User: What surface of the target does this antibody Fv cover? The target is a lysozyme inhibitor LprI N-terminal domain-containing protein from Pseudoalteromonadaceae.

Target: MIKNNSLTLLCALILLFTENALSMDDCILDDKATTNEAKKYIQCLDRNIANLKRTQKTWINKLNLDLEKIQEDTGNTQLLPIFTRSLTSHTRFLEDSCRWRYLQKMPNATQAAIVYKRCEILLLDQYIATLKQPL

Starting Fv: VH: QVQLVQSGAEVKKPGSSVKVSCKASGGEFLFYVFHWVRQAPGQGLEWMGEINVLYDTADYNQRFKGRVTITADESTSTAYMELSSLRSEDTAVYYCARPGGFDFFRELGIWGQGTLVTVSS VL: DIVMTQTPLSLSVTPGQPASISCRSSQSLDSFYRPGNLHWYLQKPGQSPQLLIYEISDRASGVPDRFSGSGSGTDFTLKISRVEAEDVGVYYCMQHLDGTITFGQGTKLEIK

Structure prediction before any mutation:
Amino acid sequence: MIKNNSLTLLCALILLFTENALSMDDCILDDKATTNEAKKYIQCLDRNIANLKRTQKTWINKLNLDLEKIQEDTGNTQLLPIFTRSLTSHTRFLEDSCRWRYLQKMPNATQAAIVYKRCEILLLDQYIATLKQPL
Amino acid sequence: QVQLVQSGAEVKKPGSSVKVSCKASGGEFLFYVFHWVRQAPGQGLEWMGEINVLYDTADYNQRFKGRVTITADESTSTAYMELSSLRSEDTAVYYCARPGGFDFFRELGIWGQGTLVTVSS
Amino acid sequence: DIVMTQTPLSLSVTPGQPASISCRSSQSLDSFYRPGNLHWYLQKPGQSPQLLIYEISDRASGVPDRFSGSGSGTDFTLKISRVEAEDVGVYYCMQHLDGTITFGQGTKLEIK
């Protein structure tokens, strides 16, 4: 009875965690997609972007706390300001990098949106990888 | 290139409603957020709300307390703003606007010509 | 709501002279999620507003380089290095930090 309850709880925790992971969809668009298929594809990319932004926020919040402690312990008052500046610089870089890809597809707004969102996913994923590096 | 063309001026009595249209031409409609901004005579700009056409979701300035309804018709590439329970202080020019680029551009780069709504008894 | 306060509300400038307009927000507009949450518009007499500066410092298409924007946190500035007759109108700052938009009261620029 206790073993079965413990296994059930573990499966429930795994399912909850995997449900969050499964919200990172494998978005697919056929070359001959209809307007409705393109709309659903863009909505799929947006869900992945929202998930990446949520992950990014979690890691940034963790690092803010860890670096605040290090700054307090060492007296290095430039630590948090420079970390914050790196976040702003990356966001600016992402926007500019993806905006020119968007603009070179115009006036095809559907394709412009697609290339921007794909670029955004790539750069968010890359930045999250840097945030995960051990201090 | 992209133009936002609004419906004509209206004269309304207090307590009635007005529905202003904003037709987008020269570009796709689906992937933009459309905003409504009003300007009372001699006054500044006041944001009323927005609609994300792709998601069919509207957000409103709470100052209007449910008097405003913003909608979009994808088939006609037209956004609408309806303001109900009109008062004399609702006399204003009503503008539609959208970002100059995709929805992650958050500035209002493209503006309609404005629609004068006069509320008088 | 984020309140945007412009100063001055009226400005009279001799042609060729510089002008400066201040915009202050009731809370910080800084965000690592969305940088550049402050924009500037010019409404010329009898016209719709037009985008002048976006994302604090970037000039809209066709805007002369005598216009510049700067600032961070709660304090933002629009500068015109040499005012010309065509610059007459009302200047508005606008915040779009999150789900809502608020404008400053406007600064009317006149030629002296």

Advisor: The surface is helical, mixing hydrophobic and charged side chains. All structures and binding effects here are model predictions, not experimental findings. Binder residues carry VH or VL, unlabelled residues are the target's, and numbering is sequential along each chain.

User: What comes of VH phenylalanine 31 to leucine, VH tyrosine 55 to phenylalanine and VL tyrosine 33 to glutamate?

Advisor: The start has no reliable placement, so its contacts are unknown. Predicted binding is reduced, with no structural explanation available.

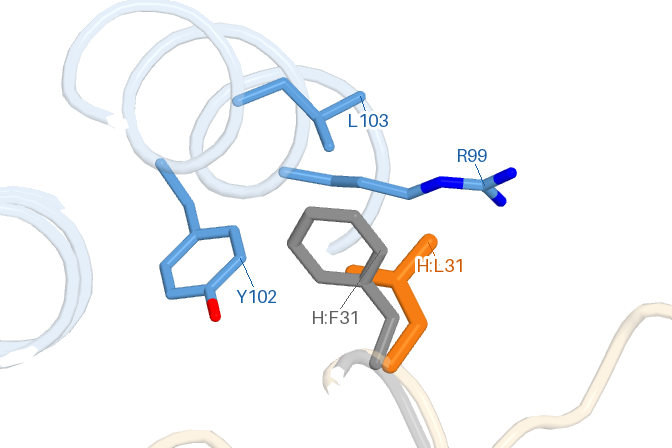
VH phenylalanine 31 (gray, overlaid on the new pose) to leucine (orange), with target Arg99, Tyr102 and Leu103 in blue. These views use one predicted model apiece and draw its polar contacts as dashes; the text follows the consensus of the predictions, so the two can differ.

User: And VH tyrosine 55 to leucine, VH phenylalanine 104 to valine and VL tyrosine 33 to arginine?

Advisor: This design underperforms the start in silico, and its placement is also uncertain.

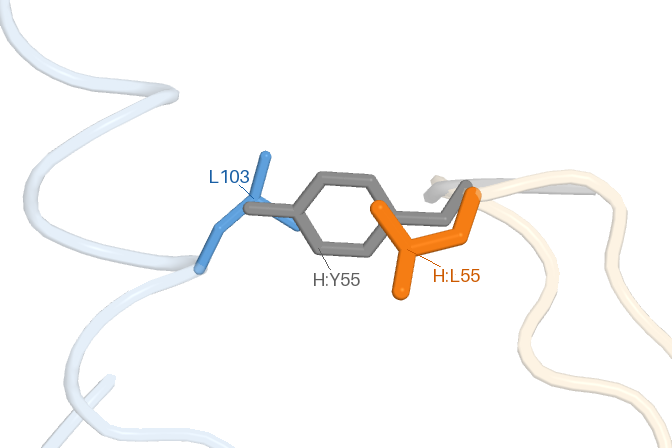
VH tyrosine 55 to leucine, overlaid, with target Leu103.

User: VH tyrosine 55 to threonine alone?

Advisor: The edit is predicted to be deleterious, again without interpretable contacts. The start remains the working design.

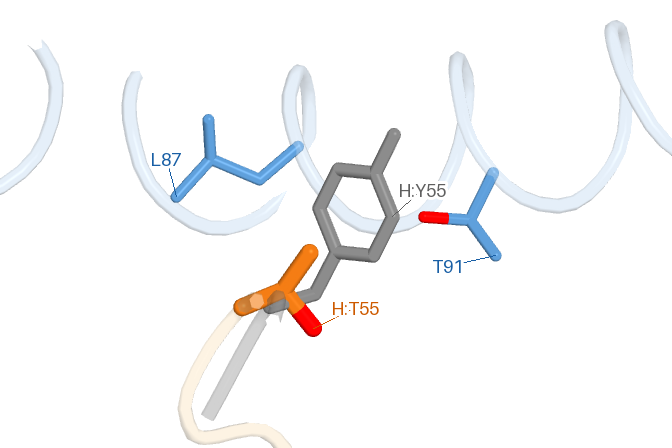
VH tyrosine 55 to threonine, overlaid, with target Leu87 and Thr91.

User: What about VL phenylalanine 32 to tyrosine?

Advisor: The phenylalanine's partners are unknown. The edit is expected to enhance affinity greatly and enters the working design. A defined pose emerges, with VL Tyr32 against Ile60 and Leu87 and a backbone hydrogen bond to Thr91. The ring plausibly suits this hydrophobic patch, though these contacts do not explain why the hydroxyl matters.

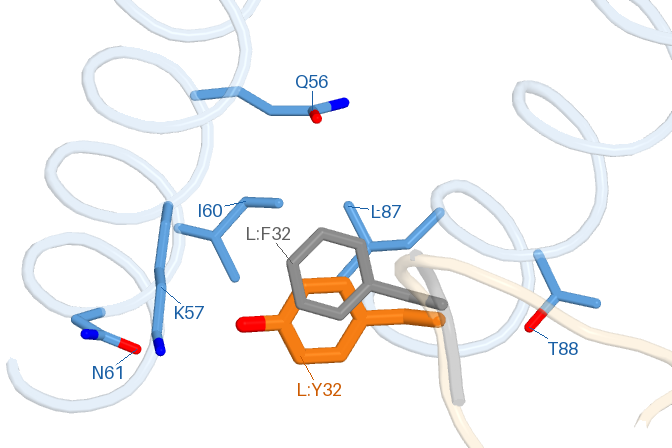
VL phenylalanine 32 to tyrosine, with target Ile60 and Leu87.

User: On the other chain, VH tyrosine 32 to valine?

Advisor: This tyrosine only grazes Tyr102 and Met106. Predicted binding is sharply reduced, and the pose becomes uncertain. Such light contacts cannot explain that; perhaps the ring supports the binder's loops.

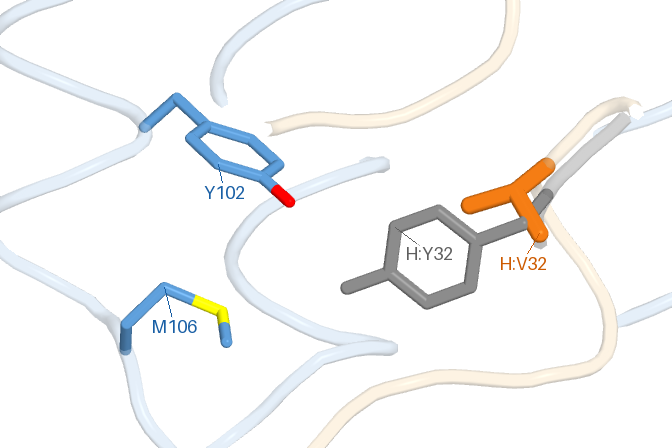
VH tyrosine 32 to valine, with target Tyr102 and Met106.

User: VH phenylalanine 104 to tyrosine?

Advisor: VH Phe104 rests against Tyr102 and Tyr116, with a backbone hydrogen bond to Arg99. The edit is predicted to be very harmful. No dependable pose remains, possibly because the hydroxyl lacks room or a polar partner.

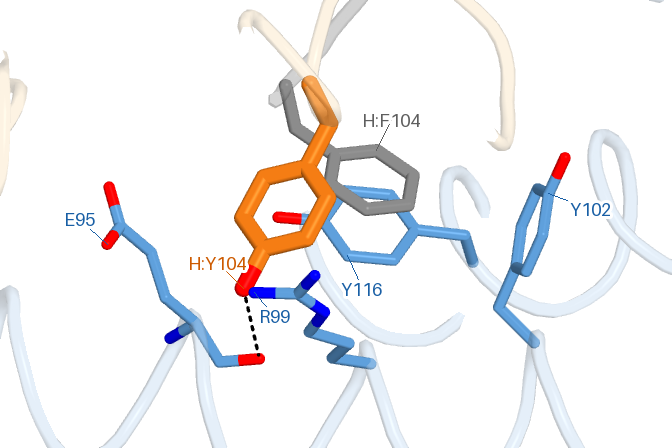
VH phenylalanine 104 to tyrosine, with target Arg99, Tyr102 and Tyr116.

User: How about VH glutamate 28 to isoleucine, VH tyrosine 55 to threonine and VL proline 35 to lysine?

Advisor: VH Glu28 touches Ala109, VH Tyr55 meets Gln43 and hydrogen-bonds to Asp46, and VL Pro35 lies against Thr88, Thr91 and Arg92. The design badly underperforms in silico and cannot be placed reliably. Losing the tyrosine's bond or putting lysine near Arg92 could contribute, but neither is isolated.

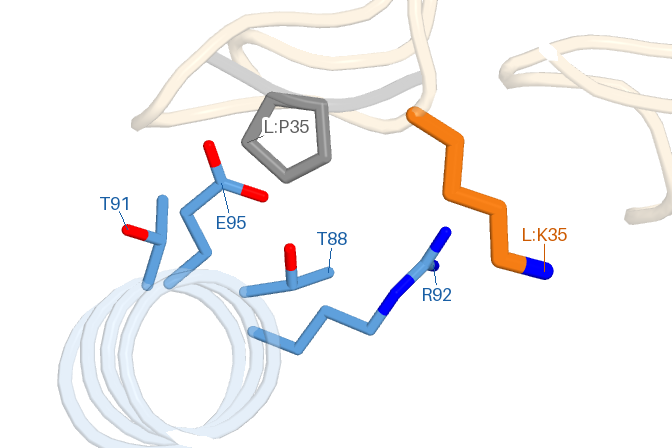
VL proline 35 to lysine, overlaid on the earlier pose, with target Thr88, Thr91 and Arg92.

User: VL tyrosine 32 to histidine?

Advisor: The tyrosine covers Ile60 and Leu87. Histidine is expected to reduce affinity greatly, leaving the pose unresolved. Its smaller, more polar ring probably covers that patch poorly.

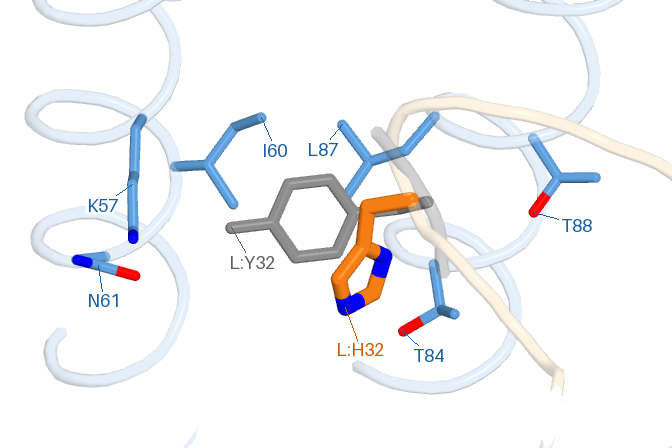
VL tyrosine 32 to histidine, with target Ile60 and Leu87.

User: VL tyrosine 33 to glutamate by itself?

Advisor: VL Tyr33 just brushes Gln56 and Thr91. Predicted binding is improved, and the working design takes the edit. The glutamate lightly touches Lys57 and Thr91, while VL Glu55 and VL Asp58 gain salt bridges to Arg92. Negative charge may suit this basic neighbourhood, though the benefit could be indirect.

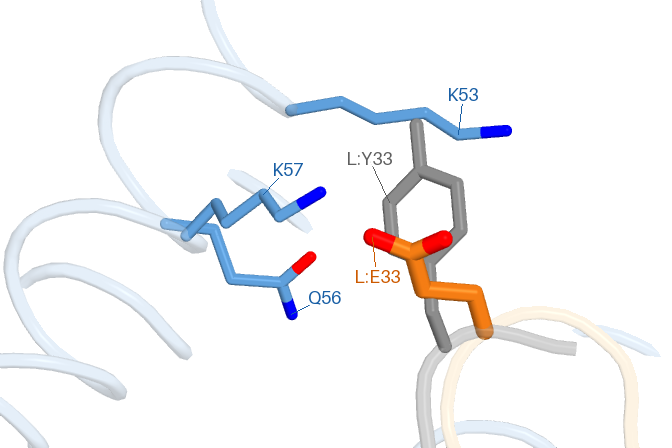
VL tyrosine 33 to glutamate, with target Lys53, Gln56 and Lys57.

User: What does VL glutamate 55 to arginine do?

Advisor: The glutamate pairs with Arg92 and Arg99 but sits near the like-charged Glu95. The reversal is predicted to be neutral and is not kept. Arginine pairs with Glu95 and Asp96 while approaching Arg92, so this mixed patch seemingly offers either charge both attraction and repulsion. Elsewhere, VH Tyr32 gains a hydrogen bond to Tyr102, and VH Phe102 meets Ala113.

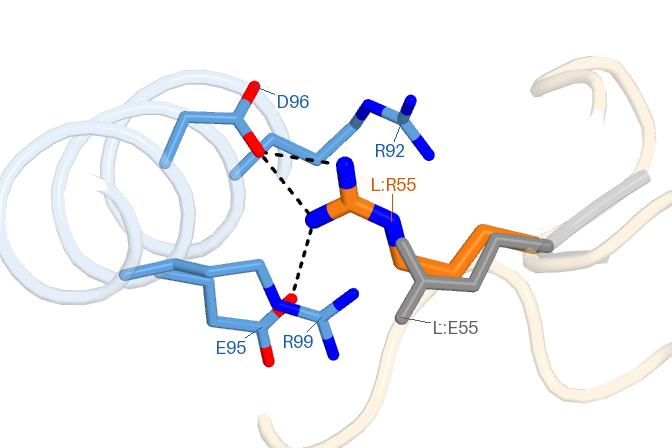
VL glutamate 55 to arginine, with target Arg92, Glu95, Asp96 and Arg99.

User: Within VL, what about tyrosine 32 to arginine, glutamate 33 to tyrosine and glutamate 55 to aspartate?

Advisor: The old residues respectively cover Ile60 and Leu87, skim Lys57 and Thr91, and bridge to Arg92 and Arg99. The combination is predicted to be strongly deleterious, with no trustworthy pose. Arginine may fit the hydrophobic patch poorly, but the effects cannot be separated.

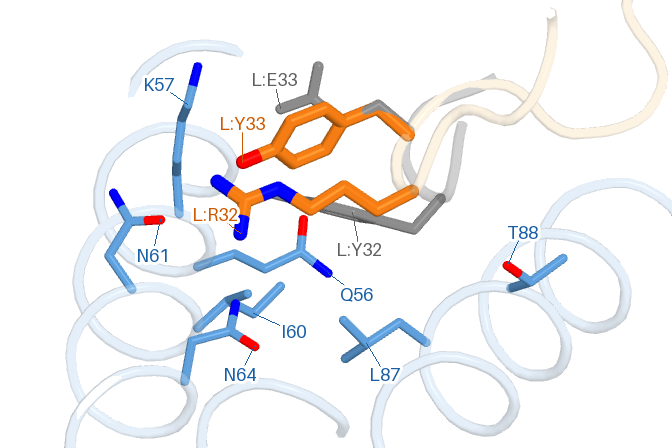
VL tyrosine 32 to arginine and glutamate 33 to tyrosine, overlaid on the earlier pose, with target Lys57, Ile60 and Leu87.

User: Within VH, leucine 30 to phenylalanine, phenylalanine 31 to leucine and phenylalanine 104 to valine?

Advisor: VH Leu30 touches Lys39; VH Phe31 touches Ile42, Ala109 and Thr110; VH Phe104 engages Arg99, Tyr102 and Tyr116. This design outperforms the working design in silico and replaces it. VH Phe30 spans Thr35 and Lys39, while VH Leu31 retains only Ala109 and VH Val104 only Tyr116. VH Leu54, VH Tyr55 and VH Phe102 gain packing against Ile42, Asp46 and Tyr102 respectively, and VH Glu28 leaves Ala109. Redistributing bulk may seat the loops better, though no single edit can be credited.

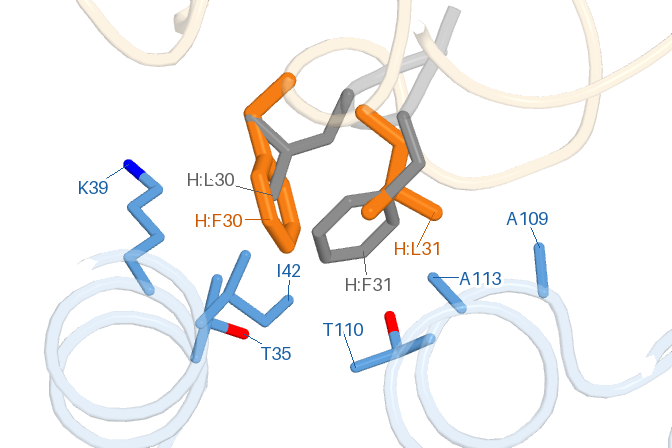
VH leucine 30 to phenylalanine and phenylalanine 31 to leucine, with target Thr35, Lys39, Ile42 and Ala109.

User: VL aspartate 58 to asparagine?

Advisor: The aspartate forms a salt bridge with Arg92. Predicted binding is essentially unchanged, and aspartate stays. Asparagine makes no lasting contact, and the VH packing just gained at Ile42 and Asp46 lapses. The bridge seems dispensable, perhaps because VL Glu55 also pairs with Arg92.

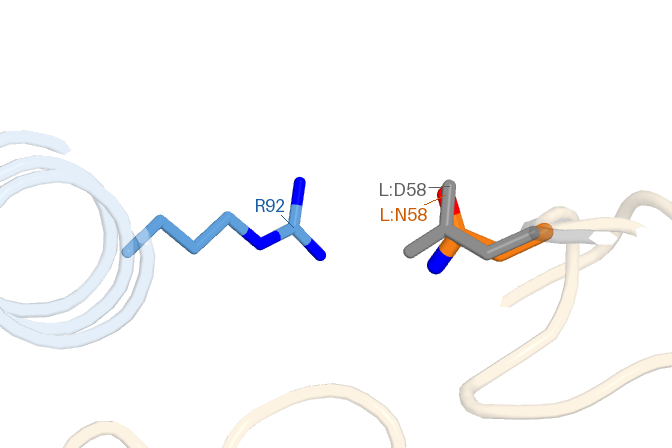
VL aspartate 58 to asparagine, with target Arg92.

User: VL tyrosine 32 to tryptophan?

Advisor: The tyrosine still sits on Ile60 and Leu87. Tryptophan is predicted to be harmless but is not adopted. It preserves those contacts and the Thr91 backbone bond and adds Gln56, while VH Leu54 loses Ile42. Given phenylalanine's and histidine's results, the site may prefer a large aromatic bearing a polar group.

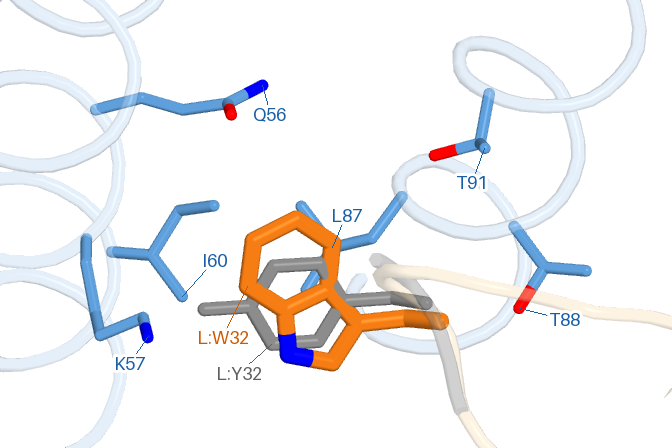
VL tyrosine 32 to tryptophan, with target Gln56, Ile60 and Leu87.

User: And VH tyrosine 55 to asparagine?

Advisor: The tyrosine lies against Gln43 and Asp46, hydrogen-bonding to the latter. The edit is expected to reduce affinity. Asparagine holds no stable contact, probably being too short, and VH Leu54 parts from Ile42.

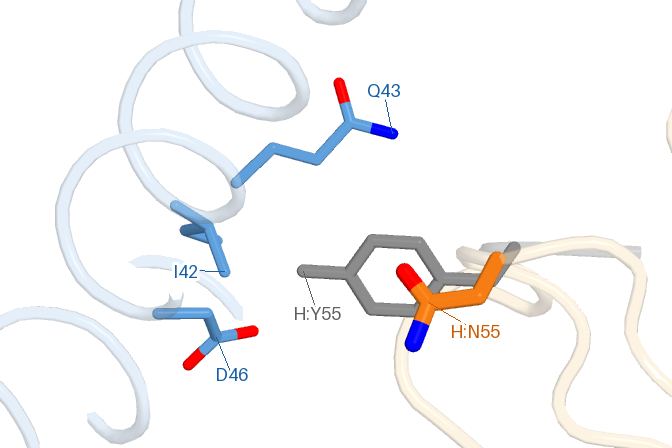
VH tyrosine 55 to asparagine, with target Ile42, Gln43 and Asp46.

User: VH phenylalanine 30 to tyrosine, with VL tyrosine 32 to glutamine and VL aspartate 58 to tyrosine?

Advisor: The old side chains respectively meet Thr35 and Lys39, Ile60 and Leu87, and Arg92. Together the edits are predicted to be harmful. VH Tyr30 keeps the packing and hydrogen-bonds to Thr110, but VL Gln32 retains only the Thr91 backbone bond, VL Tyr58 merely grazes Asp96, and VL Pro35 loses Thr88. Uncovering the hydrophobic patch is a plausible cause, though not an isolated one.

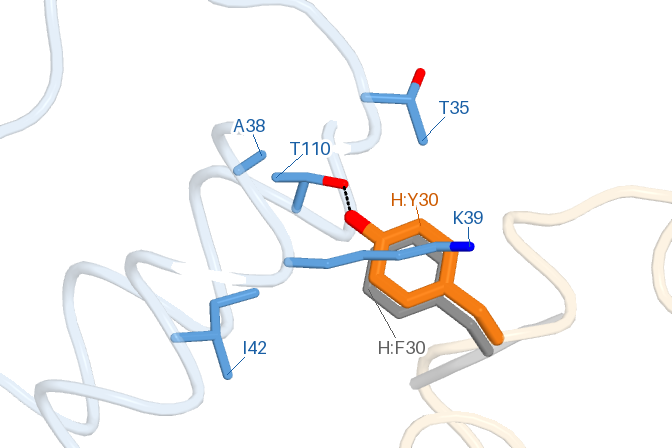
VH phenylalanine 30 to tyrosine, with target Thr35, Lys39 and Thr110.

User: VH phenylalanine 30 to leucine?

Advisor: The ring lies across Thr35 and Lys39. Predicted binding is greatly reduced. Leucine finds no consistent partner, the pose shifts, and VH packing at Ile42 and Asp46 is lost. Leucine does reach Lys39 in the earlier design with VH Phe31 and VH Phe104, so the ring may matter especially once those are smaller.

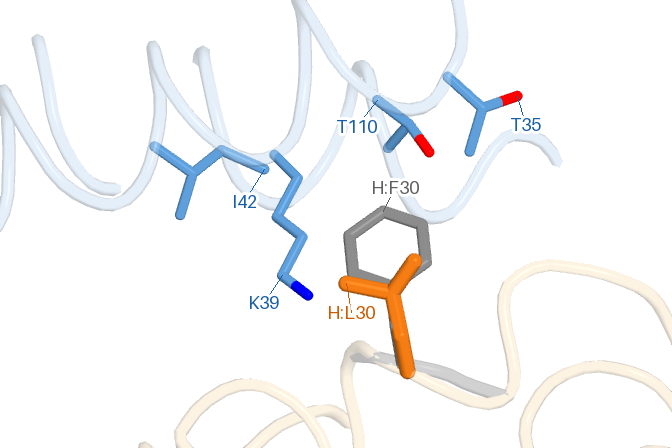
VH phenylalanine 30 to leucine, with target Thr35, Lys39 and Ile42.

User: Which design ranks highest overall?

Advisor: The working design carrying VH Phe30, Leu31 and Val104 with VL Tyr32 and Glu33. It far outperforms the start in silico, with a confidently modelled interface.

Its sequence: VH: QVQLVQSGAEVKKPGSSVKVSCKASGGEFFLYVFHWVRQAPGQGLEWMGEINVLYDTADYNQRFKGRVTITADESTSTAYMELSSLRSEDTAVYYCARPGGFDVFRELGIWGQGTLVTVSS VL: DIVMTQTPLSLSVTPGQPASISCRSSQSLDSYERPGNLHWYLQKPGQSPQLLIYEISDRASGVPDRFSGSGSGTDFTLKISRVEAEDVGVYYCMQHLDGTITFGQGTKLEIK

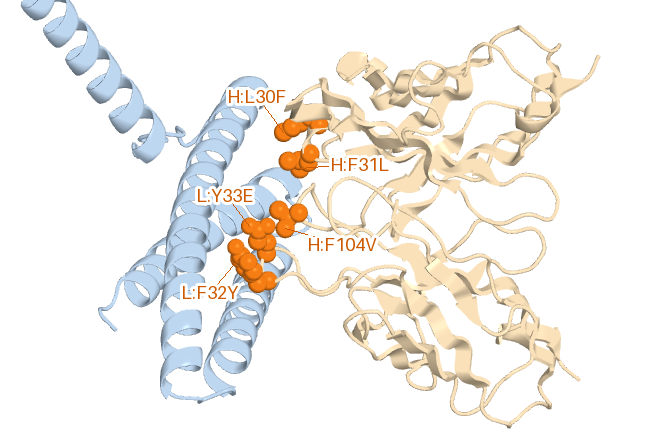
The whole complex, target pale blue and binder pale orange, with side chains differing from the start as orange spheres.

User: What does this target want from a binder?

Advisor: The predictions favor aromatic anchors: tyrosine or tryptophan at VL 32 over Ile60 and Leu87, phenylalanine at VH 30 across Thr35 and Lys39, and tyrosine at VH 55 reaching Asp46. Around them, VH Leu31, Leu54, Phe102, Val104 and Phe105 and VL Pro35 supply nonpolar packing, while VH Glu74 and VH Asp103 pair with Lys39 and Lys117, although their individual contributions are untested. Glutamate is preferred to tyrosine at VL 33 once VL Tyr32 is present, whereas charge at VL 55 and 58 appears flexible. The predictions argue against shrinking the anchors, and against phenylalanine at VL 32, valine at VH 32 and tyrosine at VH 104.